# Substitutions in an antibody against an Actinomycetes toxin

The target is the toxin component of a toxin-antitoxin system from Actinomycetes.

Target sequence: MGFLKSAWKHGFTREDIDHALNNPVTVHYFDGYVIVVGPSRSGHLIEVGVNDDDFVFHAMSAREKFLRRN

Starting antibody Fv, numbered sequentially along each chain: VH: QVQLVQSGAEVKKPGASVKVSCKASGYTFTDHIINWVRQAPGQGLEWMGWINPAYGDTNYAQKVQGRVTMTADTSTSTAYMDLRSLRSDDTAVYYCARARTKYSVDAIDVWGQGTTVTVSS VL: DIVMTQTPLSLSVTPGQPASISCKSSQSLVNRYGFITFYWYLQKPGQPPQLLIYKVSNRASGVPDRFSGSGSGTDFTLKISRVEAEDVGIYYCMQYRQLPPTFGQGTKVEIK

All structures and binding outcomes here are computed predictions, not measurements.

## Design 1: light Thr37→Val

Light Thr37, in CDR-L1, rests against target Asp52. Does Thr37→Val make this a better predicted binder?

Prediction: No, a worse one, with no reliable bound pose. Valine is similar in size but lacks the hydroxyl, so polarity probably matters beside this aspartate. The starting design remains the running best.

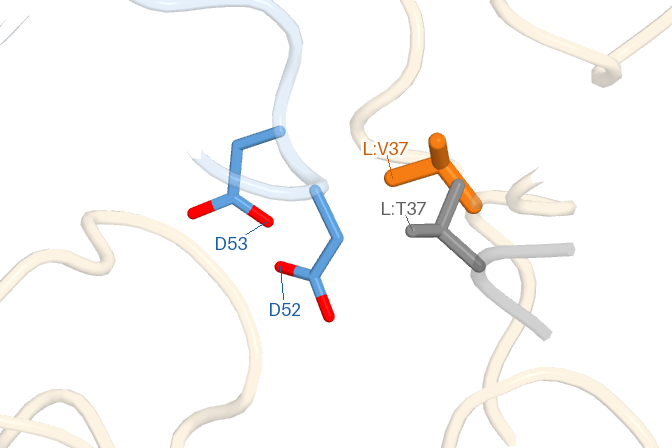
Light Thr37→Val near target Asp52 and Asp53, with the old side chain gray, the new one orange and target residues blue. These views use one predicted model apiece and draw its polar contacts as dashes; a bond that most other predictions lack is treated as absent in the text.

## Design 2: light Tyr33→Phe

Light Tyr33, in CDR-L1, lies against target Tyr29, Val34, Val36 and Val50, and its backbone hydrogen-bonds to Tyr29. Does Tyr33→Phe weaken or strengthen the modelled grip?

Prediction: Neither, the grip is essentially unchanged. Phenylalanine keeps these contacts, suggesting that the hydroxyl is dispensable, although light Lys55 loses its salt bridge to target Asp31. The substitution is not kept.

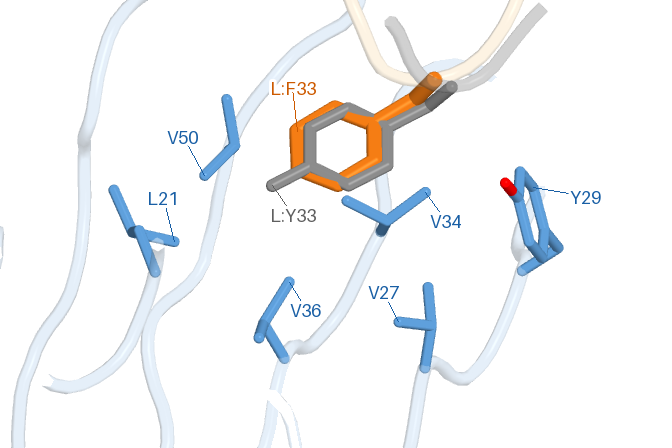
Light Tyr33→Phe among target Tyr29, Val34, Val36 and Val50.

## Design 3: heavy Ile33→Ala, Asp57→Ile, Tyr103→Leu and Asp106→Glu

Heavy Ile33 grazes target Leu4, and heavy Asp57 hydrogen-bonds to the backbone of target Lys5. Heavy Tyr103 meets target Tyr33, Asn51 and Phe57, and heavy Asp106 meets target Asp53. Categorise the expected effect: affinity-enhancing, affinity-reducing or affinity-neutral.

Prediction: Strongly affinity-reducing. The antibody has no dependable placement. Losing an aromatic ring and a hydrogen-bonding side chain may contribute, but the individual effects cannot be separated.

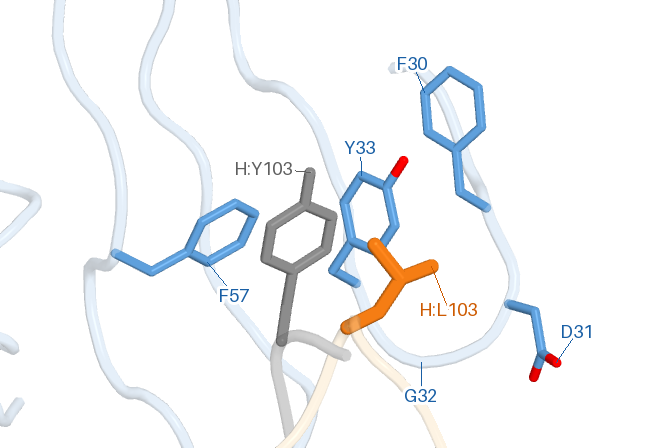
Heavy Tyr103→Leu, laid onto the earlier pose, near target Tyr33 and Phe57.

## Design 4: heavy Asp57→Asn and Asp106→Gly, light Arg32→Glu and Arg97→Lys

Heavy Asp57 and Asp106 contact target Lys5 and Asp53, respectively. Light Arg32 brushes target Met1, Leu21 and Asn22, while light Arg97 forms a salt bridge with target Asp54. Do these substitutions improve predicted binding?

Prediction: No, they make it far worse, and the pose becomes uncertain. Glycine may loosen CDR-H3, and glutamate adds negative charge near an acidic surface, but neither explanation is tested alone.

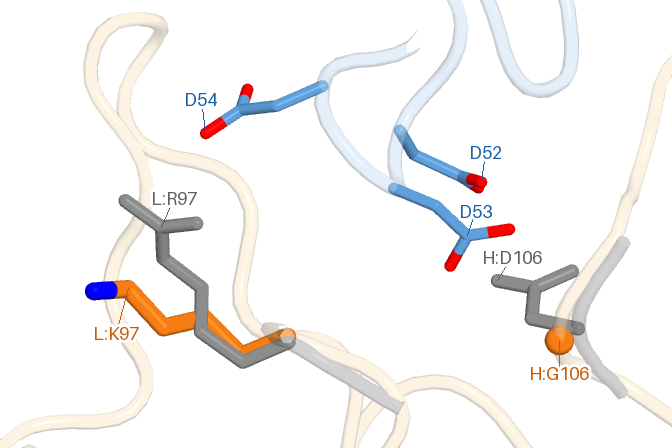
Heavy Asp106→Gly and light Arg97→Lys, laid onto the earlier pose, beside target Asp52, Asp53 and Asp54.

## Design 5: light Tyr33→Leu

The ring of light Tyr33 covers the hydrophobic patch of target Tyr29, Val34, Val36 and Val50. Would you expect Tyr33→Leu to weaken or strengthen the grip?

Prediction: It weakens it greatly, leaving no convincing complex. Since phenylalanine is tolerated, the patch seems to need a broad aromatic face, which branched leucine cannot supply.

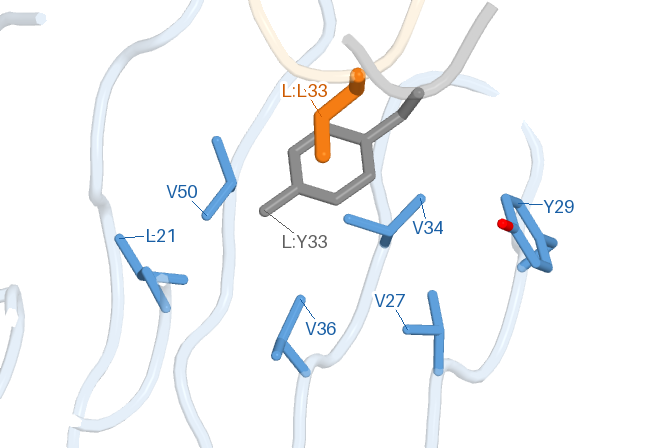
Light Tyr33→Leu with target Tyr29, Val34, Val36 and Val50.

## Design 6: heavy Thr101→Gln, light Arg32→Pro, Phe35→Tyr and Tyr96→Trp

Heavy Thr101 skims target Asp31, and light Arg32 skims target Met1, Leu21 and Asn22. Light Phe35 nestles among target Tyr29, Tyr33, Val34 and Asp52, while light Tyr96 leans on target Asp53. Is this set predicted to enhance affinity, reduce it or leave it unchanged?

Prediction: It reduces affinity sharply, and no new contacts can be trusted. Proline might distort CDR-L1, or the larger aromatics might crowd the interface; no single cause is isolated.

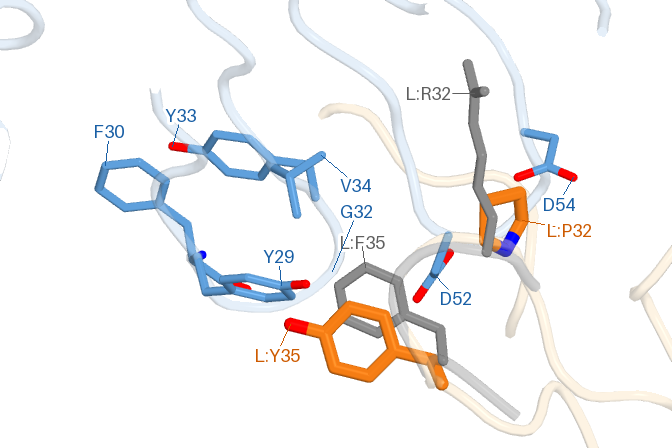
Light Phe35→Tyr and Arg32→Pro, laid onto the earlier pose, with target Tyr29, Tyr33, Val34 and Asp52.

## Design 7: light Tyr96→Asn

Light Tyr96, in CDR-L3, sits against target Asp53. Does Tyr96→Asn make a better predicted binder?

Prediction: No, it is about the same. Asparagine hydrogen-bonds to target Asp53, plausibly compensating for the lost ring contact. The running best is still the starting design.

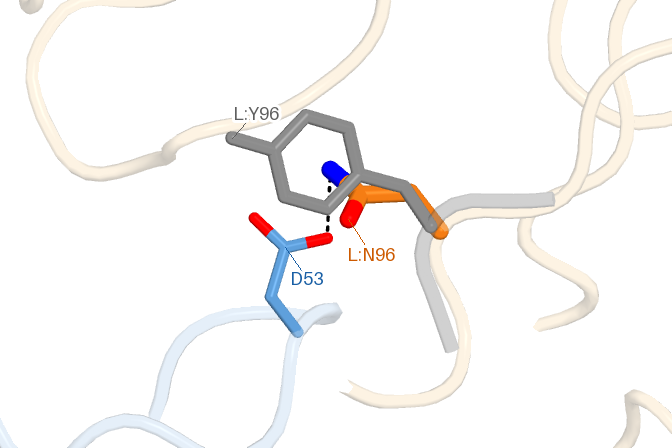
Light Tyr96→Asn beside target Asp53.

## Design 8: heavy Asp57→Asn

Heavy Asp57, in CDR-H2, touches target Lys5 and hydrogen-bonds to its backbone. Does Asp57→Asn loosen or tighten the computed grip?

Prediction: It loosens it severely, with no settled pose. The shapes are similar, so the charged carboxylate, a stronger hydrogen-bond acceptor, probably matters. This substitution alone could account for the result of design 4.

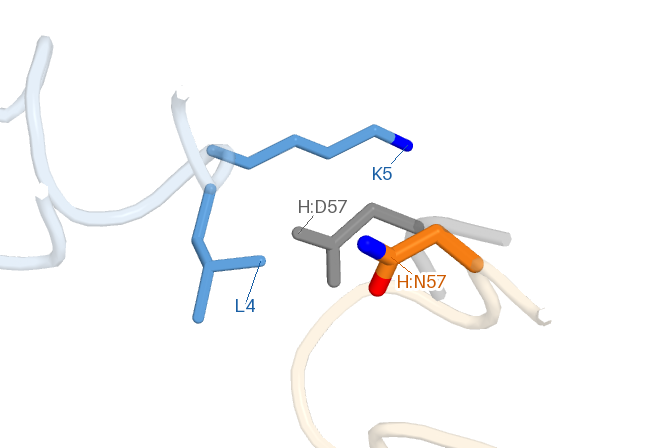
Heavy Asp57→Asn beside target Leu4 and Lys5.

## Design 9: heavy Tyr103→Ile

Heavy Tyr103, in CDR-H3, presses against target Tyr33 and Phe57, and its backbone hydrogen-bonds to target Asn51. Categorise the modelled effect of Tyr103→Ile: affinity-enhancing, affinity-reducing or affinity-neutral.

Prediction: Affinity-reducing. The binding geometry is unresolved, but compact, branched isoleucine probably cannot span these aromatic neighbours as tyrosine does.

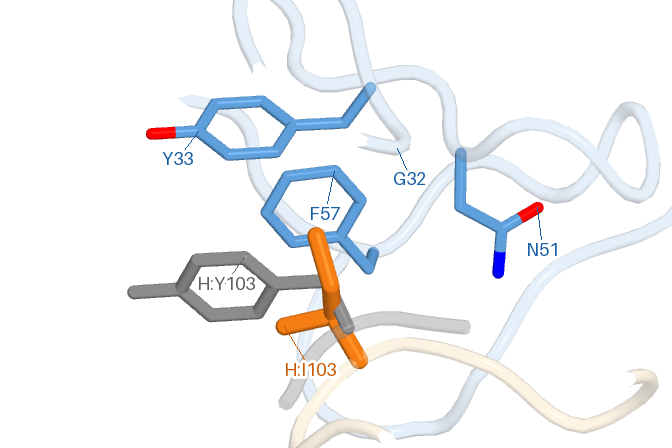
Heavy Tyr103→Ile with target Tyr33, Asn51 and Phe57.

## Design 10: heavy Tyr55→Leu

Heavy Tyr55, in CDR-H2, lies along a target helix at Lys5 and Ser6. Does Tyr55→Leu improve computed binding?

Prediction: No, it becomes far worse, without a credible bound arrangement. A flat ring may suit the long lysine side chain better than leucine does, though the lost hydroxyl could also matter.

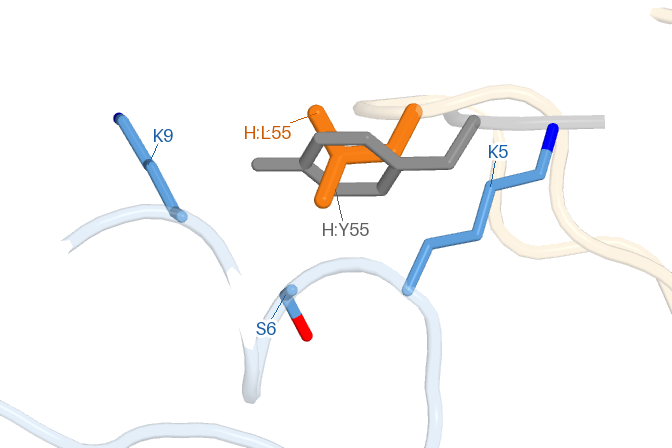
Heavy Tyr55→Leu near target Lys5, Ser6 and Lys9.

## Design 11: heavy Asp106→Arg

Heavy Asp106, in CDR-H3, holds its negative charge close to target Asp52 and Asp53. It also touches the latter and hydrogen-bonds to it through its own backbone. Does Asp106→Arg weaken or strengthen the predicted grip?

Prediction: It weakens it, and no clear pose emerges. Charge alone would favor arginine, so its bulk or its effect on the loop may outweigh the attraction.

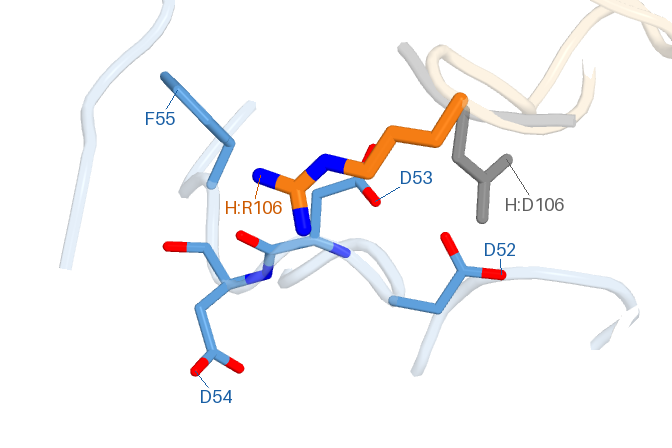
Heavy Asp106→Arg, laid onto the earlier pose, near target Asp52, Asp53 and Asp54.

## Design 12: light Thr37→Arg

Light Thr37 abuts target Asp52 in an acidic loop. Would you expect Thr37→Arg to be affinity-enhancing, affinity-reducing or affinity-neutral?

Prediction: Strongly affinity-reducing. The antibody cannot be placed with confidence, perhaps because arginine has no room. Together with the valine result, this suggests a need for something both small and polar.

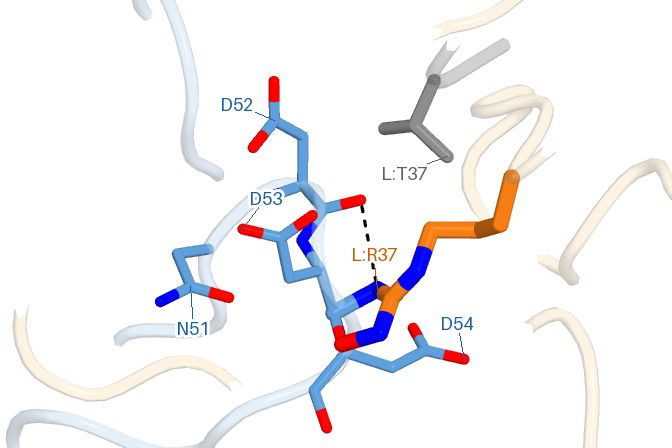
Light Thr37→Arg beside target Asn51, Asp52, Asp53 and Asp54.

## Design 13: heavy Ile33→Phe

Heavy Ile33, in CDR-H1, makes only glancing contact with target Leu4. Does Ile33→Phe make a better predicted binder?

Prediction: Yes, a far better one. Phenylalanine settles against target Leu4, which heavy Asp57 now contacts too. The larger ring likely fills a gap beside this hydrophobic side chain. This design becomes the running best.

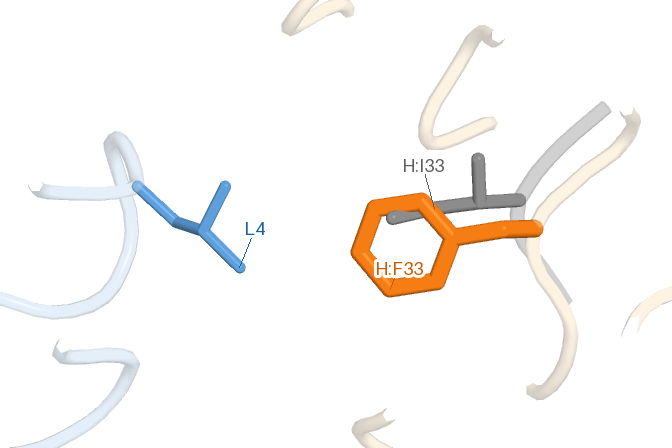
Heavy Ile33→Phe beside target Leu4.

## Design 14: heavy Phe33→Leu

In the running best, heavy Phe33 rests on target Leu4. Does Phe33→Leu weaken or strengthen the modelled grip?

Prediction: It weakens it greatly. Leucine makes no lasting target contact, heavy Asp57 loses its packing against target Leu4, and contacts around target Asp53 shift. Like isoleucine, leucine apparently lacks the reach of the ring, so phenylalanine stays.

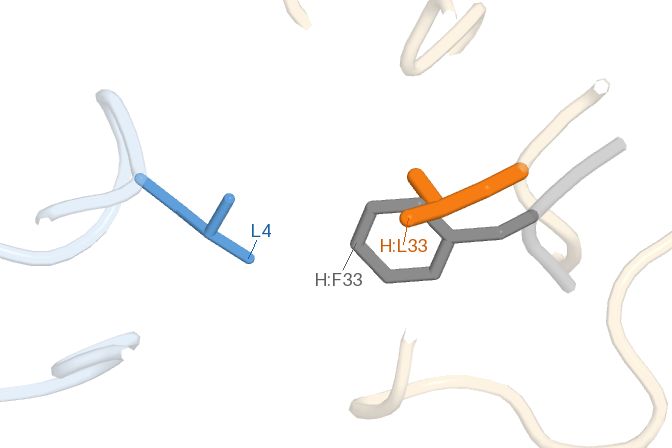
Heavy Phe33→Leu beside target Leu4.

## Design 15: heavy Ser104→Met, light Phe35→Leu, Thr37→Asn and Leu99→Ile

Heavy Ser104 hydrogen-bonds to target Asp52 and the backbone of target Gly32. Light Phe35 contacts target Tyr29, Tyr33, Val34 and Asp52, light Thr37 adjoins that same aspartate, and light Leu99 grazes target Phe55. Categorise the computed effect: affinity-enhancing, affinity-reducing or affinity-neutral.

Prediction: Strongly affinity-reducing, with no well-defined complex. Losing the serine's hydrogen bonds or the phenylalanine's ring could explain it, but no substitution can be singled out.

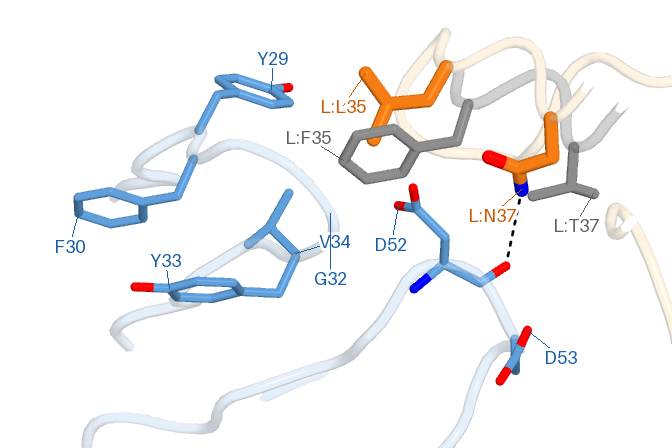
Light Phe35→Leu and Thr37→Asn with target Tyr29, Tyr33, Val34 and Asp52.

## Design 16: heavy Asp57→Trp

Heavy Asp57 now fits against target Leu4 and Lys5, still hydrogen-bonding to the lysine's backbone. Is Asp57→Trp expected to improve binding?

Prediction: No, it makes it far worse, and the pose is unreliable. Tryptophan is bulky and has no carboxylate. Its failure alongside asparagine suggests that aspartate's particular chemistry matters here.

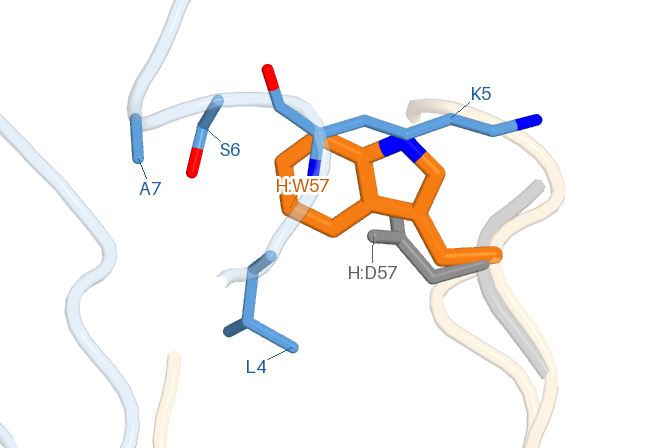
Heavy Asp57→Trp, laid onto the earlier pose, near target Leu4, Lys5 and Ser6.

## Design 17: light Tyr96→Phe

In the running best, light Tyr96 only brushes target Asp53. Does Tyr96→Phe loosen or tighten the predicted grip?

Prediction: Neither, it is essentially unchanged. Phenylalanine makes the same faint contact, so the hydroxyl seems to add little. The substitution is not carried forward.

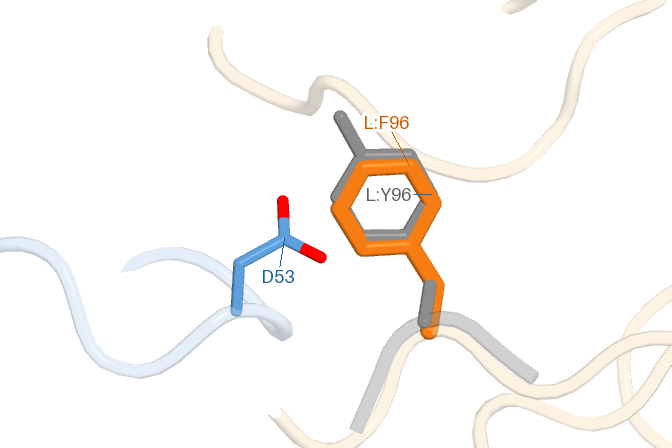
Light Tyr96→Phe beside target Asp53.

## Design 18: heavy Val105→Thr, Asp106→Ser and Ile108→Met, light Tyr96→Ser

In CDR-H3, heavy Val105 touches target Asp53 and makes a backbone hydrogen bond to it. Heavy Asp106 lies against target Asp53 and near Asp52, while heavy Ile108 has no consistent target contact. Light Tyr96 skims target Asp53. Categorise the expected effect: affinity-enhancing, affinity-reducing or affinity-neutral.

Prediction: Affinity-enhancing, and this becomes the running best. Heavy Thr105 keeps the backbone bond, and both its side chain and light Ser96 hydrogen-bond to target Asp53. Heavy Ser106 only grazes that aspartate, heavy Met108 makes no lasting contact, and heavy Ser104 loses its bond to target Asp52. Added hydrogen bonds and reduced charge repulsion plausibly explain the gain, but credit belongs to the whole set.

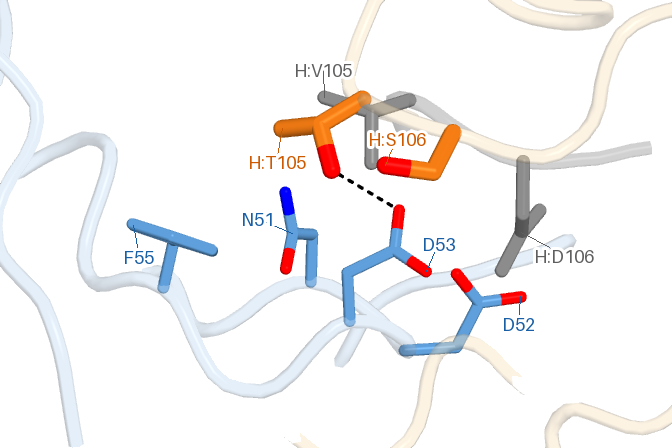
Heavy Val105→Thr and Asp106→Ser with target Asn51, Asp52, Asp53 and Phe55.

## The final design

Design 18 is the overall best, carrying heavy Ile33→Phe, Val105→Thr, Asp106→Ser and Ile108→Met with light Tyr96→Ser. It is predicted to bind far better than the starting design, although confidence in its modelled interface is moderate.

Final sequence: VH: QVQLVQSGAEVKKPGASVKVSCKASGYTFTDHFINWVRQAPGQGLEWMGWINPAYGDTNYAQKVQGRVTMTADTSTSTAYMDLRSLRSDDTAVYYCARARTKYSTSAMDVWGQGTTVTVSS VL: DIVMTQTPLSLSVTPGQPASISCKSSQSLVNRYGFITFYWYLQKPGQPPQLLIYKVSNRASGVPDRFSGSGSGTDFTLKISRVEAEDVGIYYCMQSRQLPPTFGQGTKVEIK

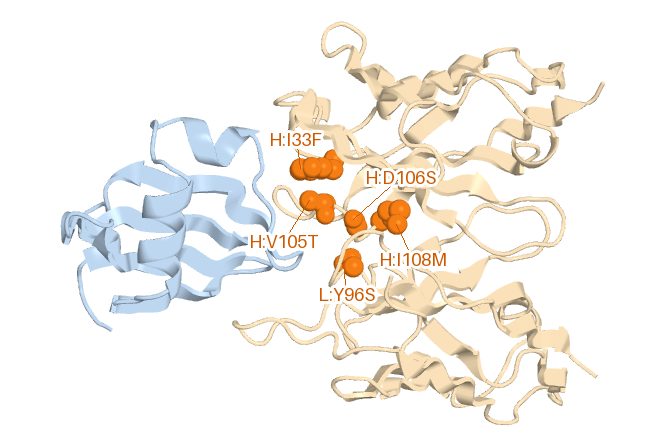
The final complex, with the target pale blue, the binder pale orange and side chains that differ from the start as orange spheres.

## What this target wants from a binder

The predictions favor aromatic rings at the main packing sites: heavy Phe33 on target Leu4, heavy Tyr55 on target Lys5 and Ser6, heavy Tyr103 on target Tyr33 and Phe57, and tyrosine or phenylalanine at light 33 on the patch around target Val34. Light Phe35 also meets that patch, and heavy Trp50 and light Leu99 contact target Phe55, though none is tested alone.

At target Asp52 and Asp53, the predictions favor small, neutral, polar side chains: light Thr37 and, as a group, heavy Thr105, heavy Ser106 and light Ser96. Light 96 appears tolerant, also accepting asparagine, tyrosine or phenylalanine. Heavy 57 prefers aspartate for the backbone of target Lys5. The final model retains salt bridges from heavy Arg100 and light Lys55 to target Asp31, and from light Arg97 to target Asp54.

The predictions argue against trading the main aromatic rings for aliphatic side chains, replacing heavy Asp57, making light 37 hydrophobic, or placing arginine at light 37 or heavy 106 simply because the nearby target loop is acidic.